# Designing a nanobody against a PPC domain-containing protein

Target, a PPC domain-containing protein from Methanomicrobia (possibly a single domain of it): MSSVFSLSPGRHLLWSPDHGSEIVASIIDLAERLEVRCGTVAAIGALTEATLGFYDQEAHEYRTIEIERPMEIAGLLGNISIRDGRPFLHAHATLADSKGDVMGGHLTRGMVFAAEVHLQELLGTPPVRVHDPNTDLFLWRSGD

Starting nanobody (VHH), numbered sequentially along the chain: EVQLVESGGGLVQAGGSLRLSCVASGIGSKVDNMAWYRQPPGNERDWVATIFGTKKRYADSVKGRFTVSRDNAKNTLYLQMNSLEPEDTATYYCWDFDEQIWGQGTLVTVSS

Folding the sequences together gives this model.
């Protein structure tokens, strides 16, 4: 049976990362400064560049798509939890180009043109990410 | 427990050069997908350069003067800084996109 993490609402943090910043690093930097150990993340906006990942479930490796053109953030959804004692953002994005074609995946990097981010802090014992030998991903530790 | 340690900062006169290093350590550490940032005194961190796989990119303010590179055998990221200007004065940090961690920083002071 998977562990369930029963957490309480904390702060709602709304902000706009600076033009030209990188969105993942910006979220983590804010989480570190404000000592957010767990939370949910949502964002909308636009990126000038991005790197999306797709996990090859047979090879246990990420395959990446480099995007070097303007993209709308139709949705960024993620969570913050603890890995190696630090906040870690696991985020996926749905991005649309100038023709409205949509692509998505694991978001490793996104260069901000303009973005609006919501971080909902969750209070309590945060999930901790550890290596899972079945998937070779860093997943939340199971209760055992 | 991946850690990043920057070094190579110091005091240099305008027009001079410095080479910064960022050494990654810890089990599973790599320098495949990295960036350099800098934080001028009293300001937020600004992006400087990215190396992602084989692709390199630079902020407009440093294009033509700074070069990012890595040596995978030494697990080390480099920033070669040439034609330094007083506006380049900052603490320089490396960032690991995969581990989502910052280094501790190395101070660069460029005097006129």
């Amino acid at each position: 049976m998977s562990s369930v993490f029963s957490l309480s609402p904390g702060r709602h943090l709304l902000w706009s990362p600076d033009h030209g910043s990188e969105i993942v690093a910006s979220i983590i930097d804010l989480a570190e400064r404000l000592e957010v150990r767990c939370g949910t993340v949502a964002a909308i906006g636009a990126l000038t560049e991005a790197t999306l990942g797709f996990y090859d479930q047979e090879a246990h490796e990420y395959r990446t798509i480099e995007i070097e053109r303007p993209m709308e953030i139709a949705g960024l959804l993620g969570n913050i939890s603890i890995r190696d004692g630090r906040p870690f953002l696991h985020a996926h994005a749905t991005l649309a180009d100038s023709k409205g074609d949509v692509m998505g995946g694991h978001l490793t990097r996104g260069m901000v043109f303009a973005a609006e981010v919501h971080l909902q802090e969750l209070l309590g014992t945060p999930p901790v990410r550890v290596h899972d030998p079945n998937t070779d991903l860093f997943l939340w530790r199971s209760g055992d | 427990e991946v850690q990043l340690v920057e070094s190579g900062g110091g005091l240099v006169q305008a027009g001079g050069s410095l080479r910064l290093s960022c050494v990654a350590s810890g089990i599973g550490s790599k320098v495949d997908n990295m960036a350099w940032y800098r934080q001028p005194p009293g300001n937020e961190r600004d992006w400087v350069a990215t190396i992602f796989g084989t692709k390199k990119r630079y902020a407009d303010s440093v294009k033509g003067r700074f070069t990012v590179s890595r040596d995978n055998a030494k697990n080390t990221l480099y920033l070669q800084m040439n034609s330094l200007e007083p506006e380049d004065t900052a603490t320089y940090y490396c960032w690991d996109f995969d581990e989502q961690i910052w280094g501790q920083g190395t101070l660069v002071t460029v005097s006129s």

Every structure and outcome here comes from computed predictions of the interface, and no affinity was measured.

## Candidate 1: Q100Y

Q100Y, in the binder's CDR3, ranked far worse than the starting design. Gln100 had packed between the target's helical Val24 and Ile28 and its strand residues Phe88 and Leu89, and had hydrogen-bonded to the Leu89 backbone. The tyrosine variant could not be docked with confidence, leaving no reliable contacts to compare. A rigid ring was probably a poor substitute for a slender side chain able to satisfy a backbone group amid hydrophobic neighbors.

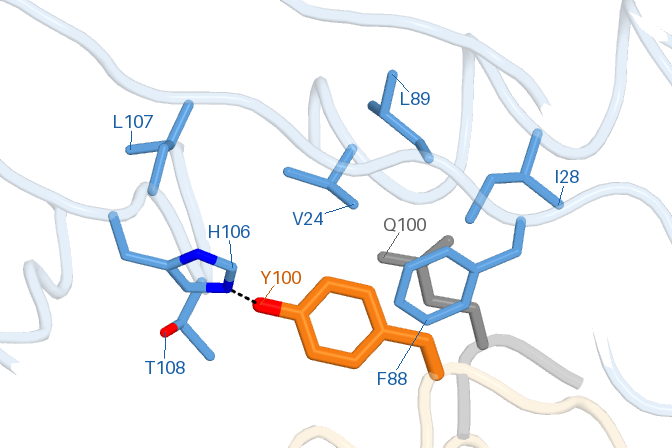
Q100Y with target Val24, Ile28, Phe88 and Leu89, showing the old side chain in gray, the new one in orange and target residues in blue. In every panel, a dashed line is a polar contact in that particular model; the text goes by what most predictions agree on, which may be fewer bonds.

## Candidate 2: F97Y

F97Y, also in CDR3, was predicted to improve binding and became the running best. Phe97 had rested against the target's Glu22 and Arg109, whereas Tyr97 kept only the Arg109 contact. Aromatic rings pair well with arginine, and a hydroxyl may suit these polar surroundings, but no new contact accounted for the gain.

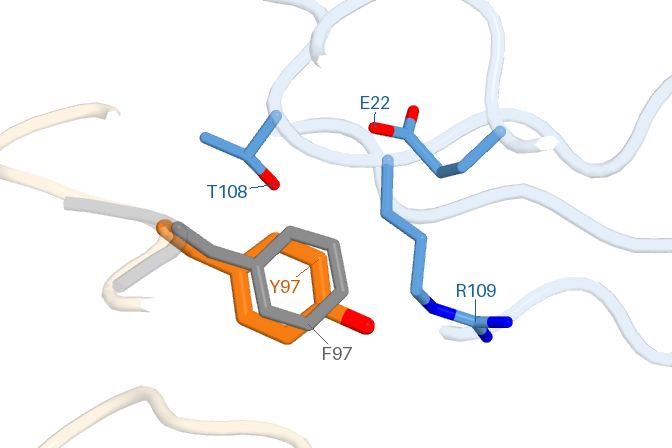
F97Y with target Glu22, Thr108 and Arg109.

## Candidate 3: Y97N

With Y97N, computed binding held about level, and Tyr97 stayed in the running best. Asn97 still lay against the target's Arg109 and added hydrogen bonds to Glu22 and the Thr108 backbone. Elsewhere, binder Arg45 gained a salt bridge to target Glu32, while binder Phe52 lost its packing on Thr51 and Thr108. The new polar contacts may have roughly compensated for the missing ring and that lost packing.

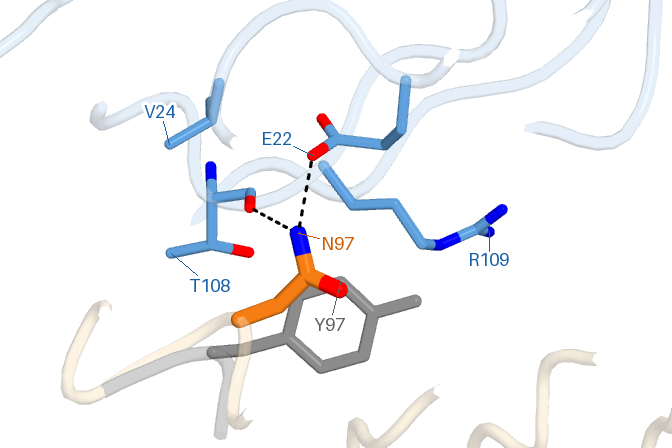
Y97N with target Glu22, Val24, Thr108 and Arg109.

## Candidate 4: Q100M

Q100M underperformed the running best by a wide margin in silico and was dropped. No dependable binding mode emerged to replace the one in which Gln100 sat against the target's Val24, Ile28, Phe88 and Leu89. Methionine is close to glutamine in size and flexibility, so bulk was an unlikely culprit. The loss of the amide, and of the hydrogen bond to the Leu89 backbone, was a more plausible cause.

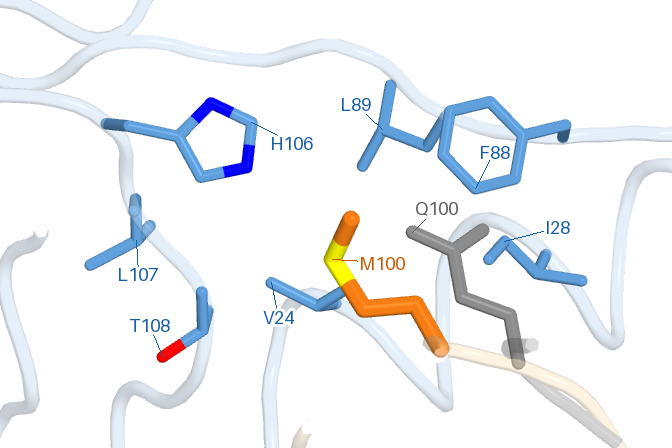
Q100M with target Val24, Ile28, Phe88 and Leu89.

## Candidate 5: Q100L

Q100L sent computed binding sharply down and was discarded. Leu100 touched the target's Val24, Phe88 and Thr108, but lacked glutamine's contact with Ile28 and both its packing and its hydrogen bond at Leu89. The binder's Trp47 also came away from target Met111, and its Phe52 from Thr51 and Thr108. Even in this largely hydrophobic site, nonpolar packing apparently could not replace a well-placed amide.

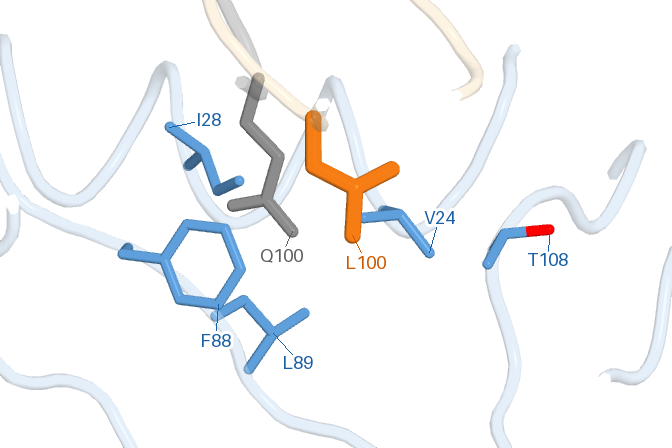
Q100L with target Val24, Ile28, Phe88, Leu89 and Thr108.

## Candidate 6: E99M

E99M, in CDR3, outperformed the running best in silico and was carried forward with F97Y. Glu99 had formed a salt bridge with the target's Arg83, but at the price of lying near the like-charged Asp84. Met99 packed against Arg83 instead, and a backbone hydrogen bond appeared between binder Val2 and target Asp84. A long, neutral side chain probably helped by covering the arginine's aliphatic stem without repelling the aspartate next door.

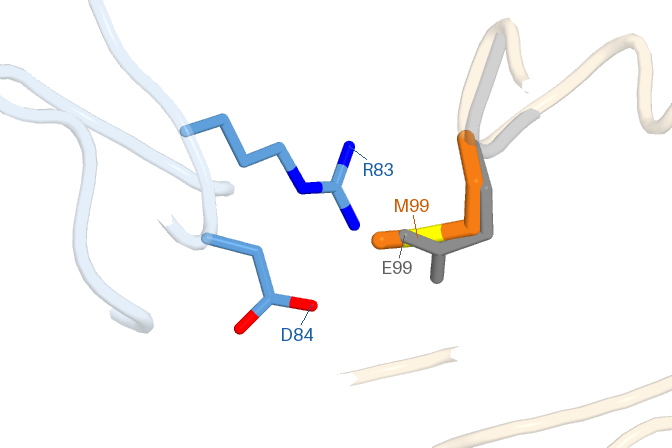
E99M with target Arg83 and Asp84.

## Candidate 7: D98P

D98P, another CDR3 mutation, was predicted to impair binding severely and was not kept. Both aspartate and proline only grazed the target's Arg83 and Phe88, so direct contacts explained little. Farther off, hydrogen bonds from binder Val2 to target Asp84 and from binder Trp102 to target Asp29 disappeared, although there was some new packing in CDR2. Proline restricts the backbone and lacks an amide hydrogen, and it may have strained the loop that presents Tyr97, Met99 and Gln100.

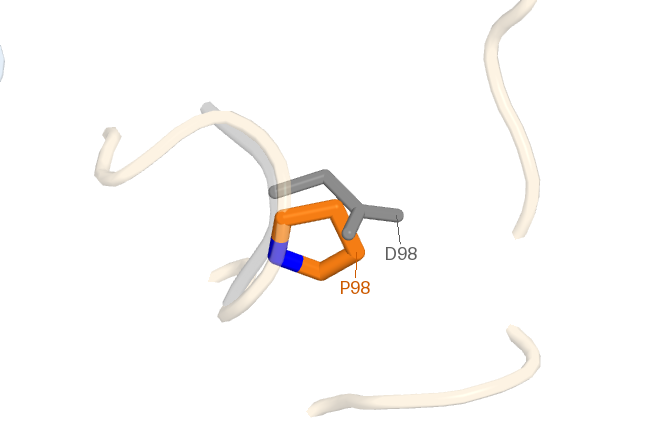
D98P, with no target residue near enough to be drawn.

## Candidate 8: Y97E

Y97E ranked about the same as the running best, which stood. In that design Tyr97 lay against both Thr108 and Arg109 of the target. Glu97 kept only the Arg109 packing and, despite its complementary charge, formed no salt bridge there. Binder Glu1 did gain one with target Arg86, while binder Phe52 shifted from Thr51 and Thr108 to Glu66 and Arg109, and the Val2 hydrogen bond was lost. These exchanges seemed to cancel out.

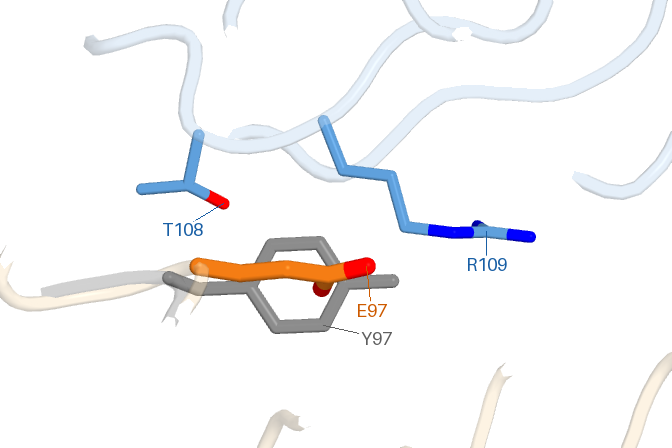
Y97E with target Thr108 and Arg109.

## Candidate 9: I101T

Predicted binding was essentially unchanged by I101T, at the end of CDR3, so isoleucine was retained. Ile101 had packed against the target's Arg86, and Thr101 hydrogen-bonded to the same residue. Arginine offers both a nonpolar stem and a polar tip, and these two β-branched side chains appeared to use it about equally well.

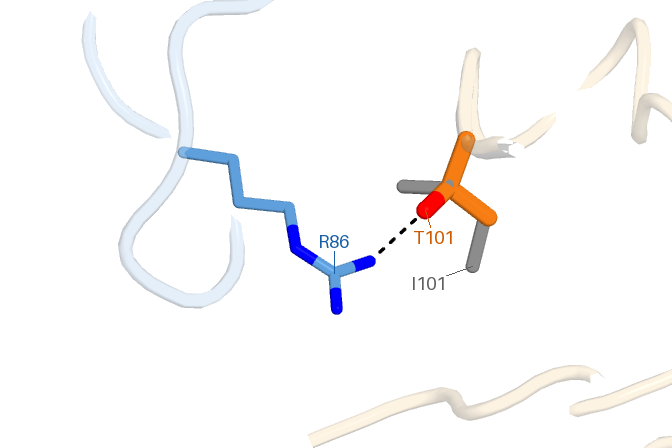
I101T with target Arg86.

## Candidate 10: M99N

M99N ranked worse, leaving Met99 in place. Asn99 traded methionine's packing on the target's Arg83 for a hydrogen bond to it, and binder Val2 lost its backbone hydrogen bond to target Asp84. Asparagine carries no charge, so neutrality alone was evidently insufficient. Taken with the glutamate result, this suggested that nonpolar coverage of Arg83 was worth more than a polar interaction with it.

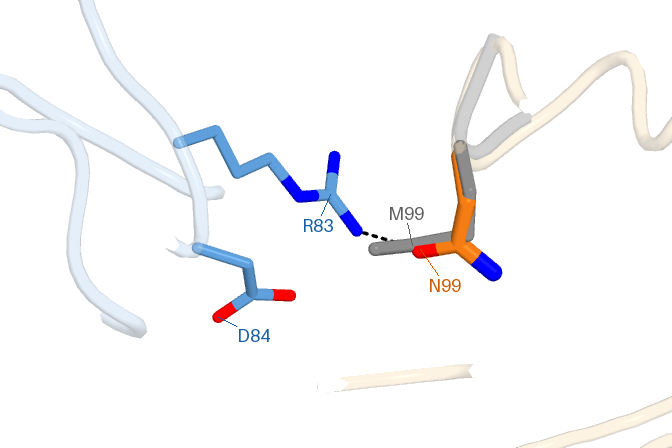
M99N with target Arg83 and Asp84.

## Candidate 11: F52L and K56T

F52L and K56T were made together in CDR2, and computed binding went up, so both joined the running best. Phe52 had spread across the target's Thr51, Thr64 and Thr108, while the smaller Leu52 touched only Thr51. Neither lysine nor threonine at binder position 56 held a persistent contact with the target. Leucine may have fitted more comfortably, or threonine may have acted through the binder's own conformation or charge. The contacts did not explain the gain, and neither mutation was tested alone.

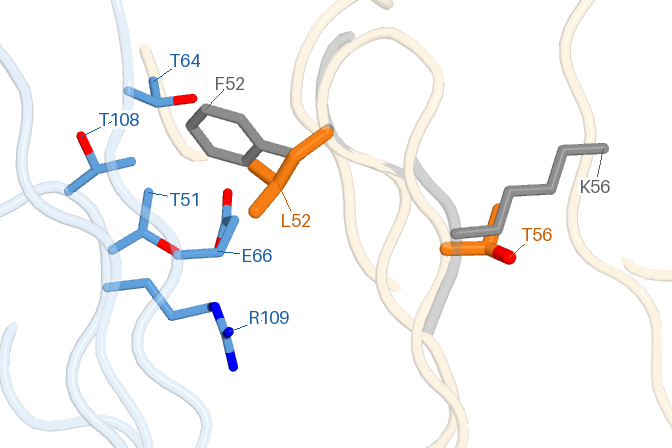
F52L and K56T with target Thr51, Thr64, Glu66, Thr108 and Arg109.

## Candidate 12: L52H

L52H fell far below the running best in silico, and leucine was kept. His52 left the target's Thr51 to pack against Thr64 and Glu66, hydrogen-bonding to both. Meanwhile, binder Tyr97 lost target Thr108, and the bond from binder Val2 to target Asp84 broke. The new hydrogen bonds may not have repaid the cost of removing water from polar groups, or may have drawn the binder into a poorer position.

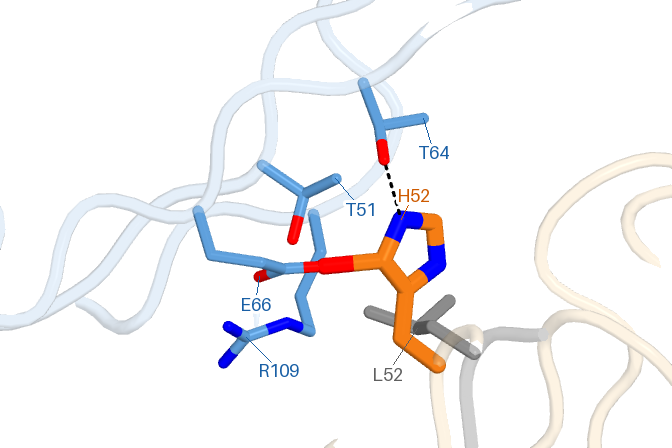
L52H with target Thr51, Thr64, Glu66 and Arg109.

## Candidate 13: Y97H

Computed binding went down with Y97H, and the running best was unchanged. His97 stayed against the target's Arg109 but gave up tyrosine's contact with Thr108. A new salt bridge from binder Glu1 to target Arg86, and packing of binder Trp102 on target Ala25, did not make up the difference. The smaller ring may have covered this patch less well, though Glu97 had lost the same contact without penalty in an earlier design.

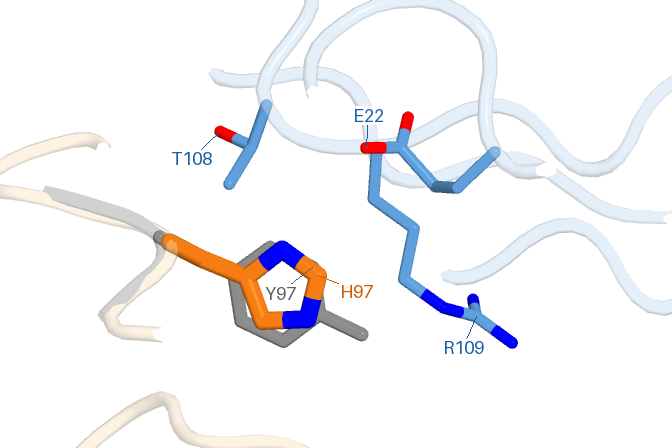
Y97H with target Glu22, Thr108 and Arg109.

## Candidate 14: Y97N

Y97N, now in a design carrying E99M, F52L and K56T, ranked far worse and was set aside. Where Tyr97 had packed on the target's Thr108 and Arg109, Asn97 merely brushed those residues and Glu22, without the hydrogen bonds it made in candidate 3. Binder Val2 also lost its bond to target Asp84, and binder Arg57 its packing on target Glu68. Asparagine's earlier parity with tyrosine may therefore have depended on a geometry that the intervening mutations no longer supported.

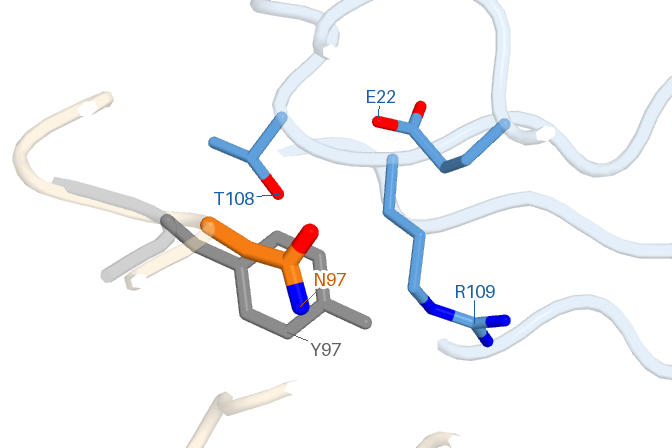
Y97N with target Glu22, Thr108 and Arg109.

## Candidate 15: Q100Y

Retested on the current running best, Q100Y was predicted to impair binding greatly and was not adopted. Gln100 had still been packing against the target's Val24, Ile28, Phe88 and Leu89 and bonding to the Leu89 backbone, and the tyrosine variant again had no trustworthy placement. The gains elsewhere had evidently not made the glutamine dispensable.

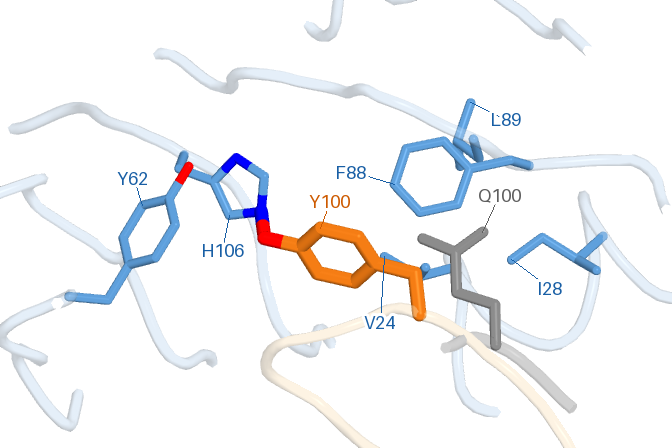
Q100Y with target Val24, Ile28, Tyr62, Phe88, Leu89 and His106.

## The resulting design

The overall best was candidate 11, which combined F52L, K56T, F97Y and E99M. It ranked far better than the starting nanobody, and its interface was predicted with confidence.

Final sequence: EVQLVESGGGLVQAGGSLRLSCVASGIGSKVDNMAWYRQPPGNERDWVATILGTKTRYADSVKGRFTVSRDNAKNTLYLQMNSLEPEDTATYYCWDYDMQIWGQGTLVTVSS

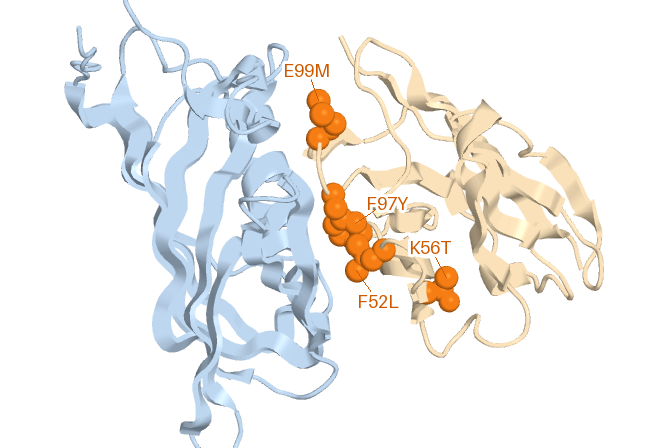
The whole final complex, with the target in pale blue, the binder in pale orange and the side chains that differ from the start as orange spheres.

## What this target wants from a binder

Above all, the predictions favored glutamine at binder position 100, lodged among the target's Val24, Ile28, Phe88 and Leu89 and hydrogen-bonded to the Leu89 backbone. Around it, they favored tyrosine at 97 against target Thr108 and Arg109, and a long, nonpolar methionine at 99 along target Arg83. Position 101 accepted either isoleucine or threonine beside target Arg86. In CDR2, they favored leucine at 52 against target Thr51, in combination with threonine at 56.

Other binder residues supported the modelled interface but were never varied. Trp95 packed on the target's Ala25 and Ile28, Trp47 on Met111, and Trp102 on Asp29, to which it also hydrogen-bonded. Arg45 formed a salt bridge with target Asp29, and Arg57 did so with Glu49 and Glu68.

The predictions argued against tyrosine, methionine or leucine at 100, proline at 98, histidine at 52, and glutamate or asparagine at 99. At 97 they disfavored phenylalanine and histidine, and tolerated asparagine only in an early design. Extra hydrogen bonds and salt bridges were no guarantee of a better rank, so the predictions favored preserving the Gln100 backbone bond and relying largely on well-fitted packing around it.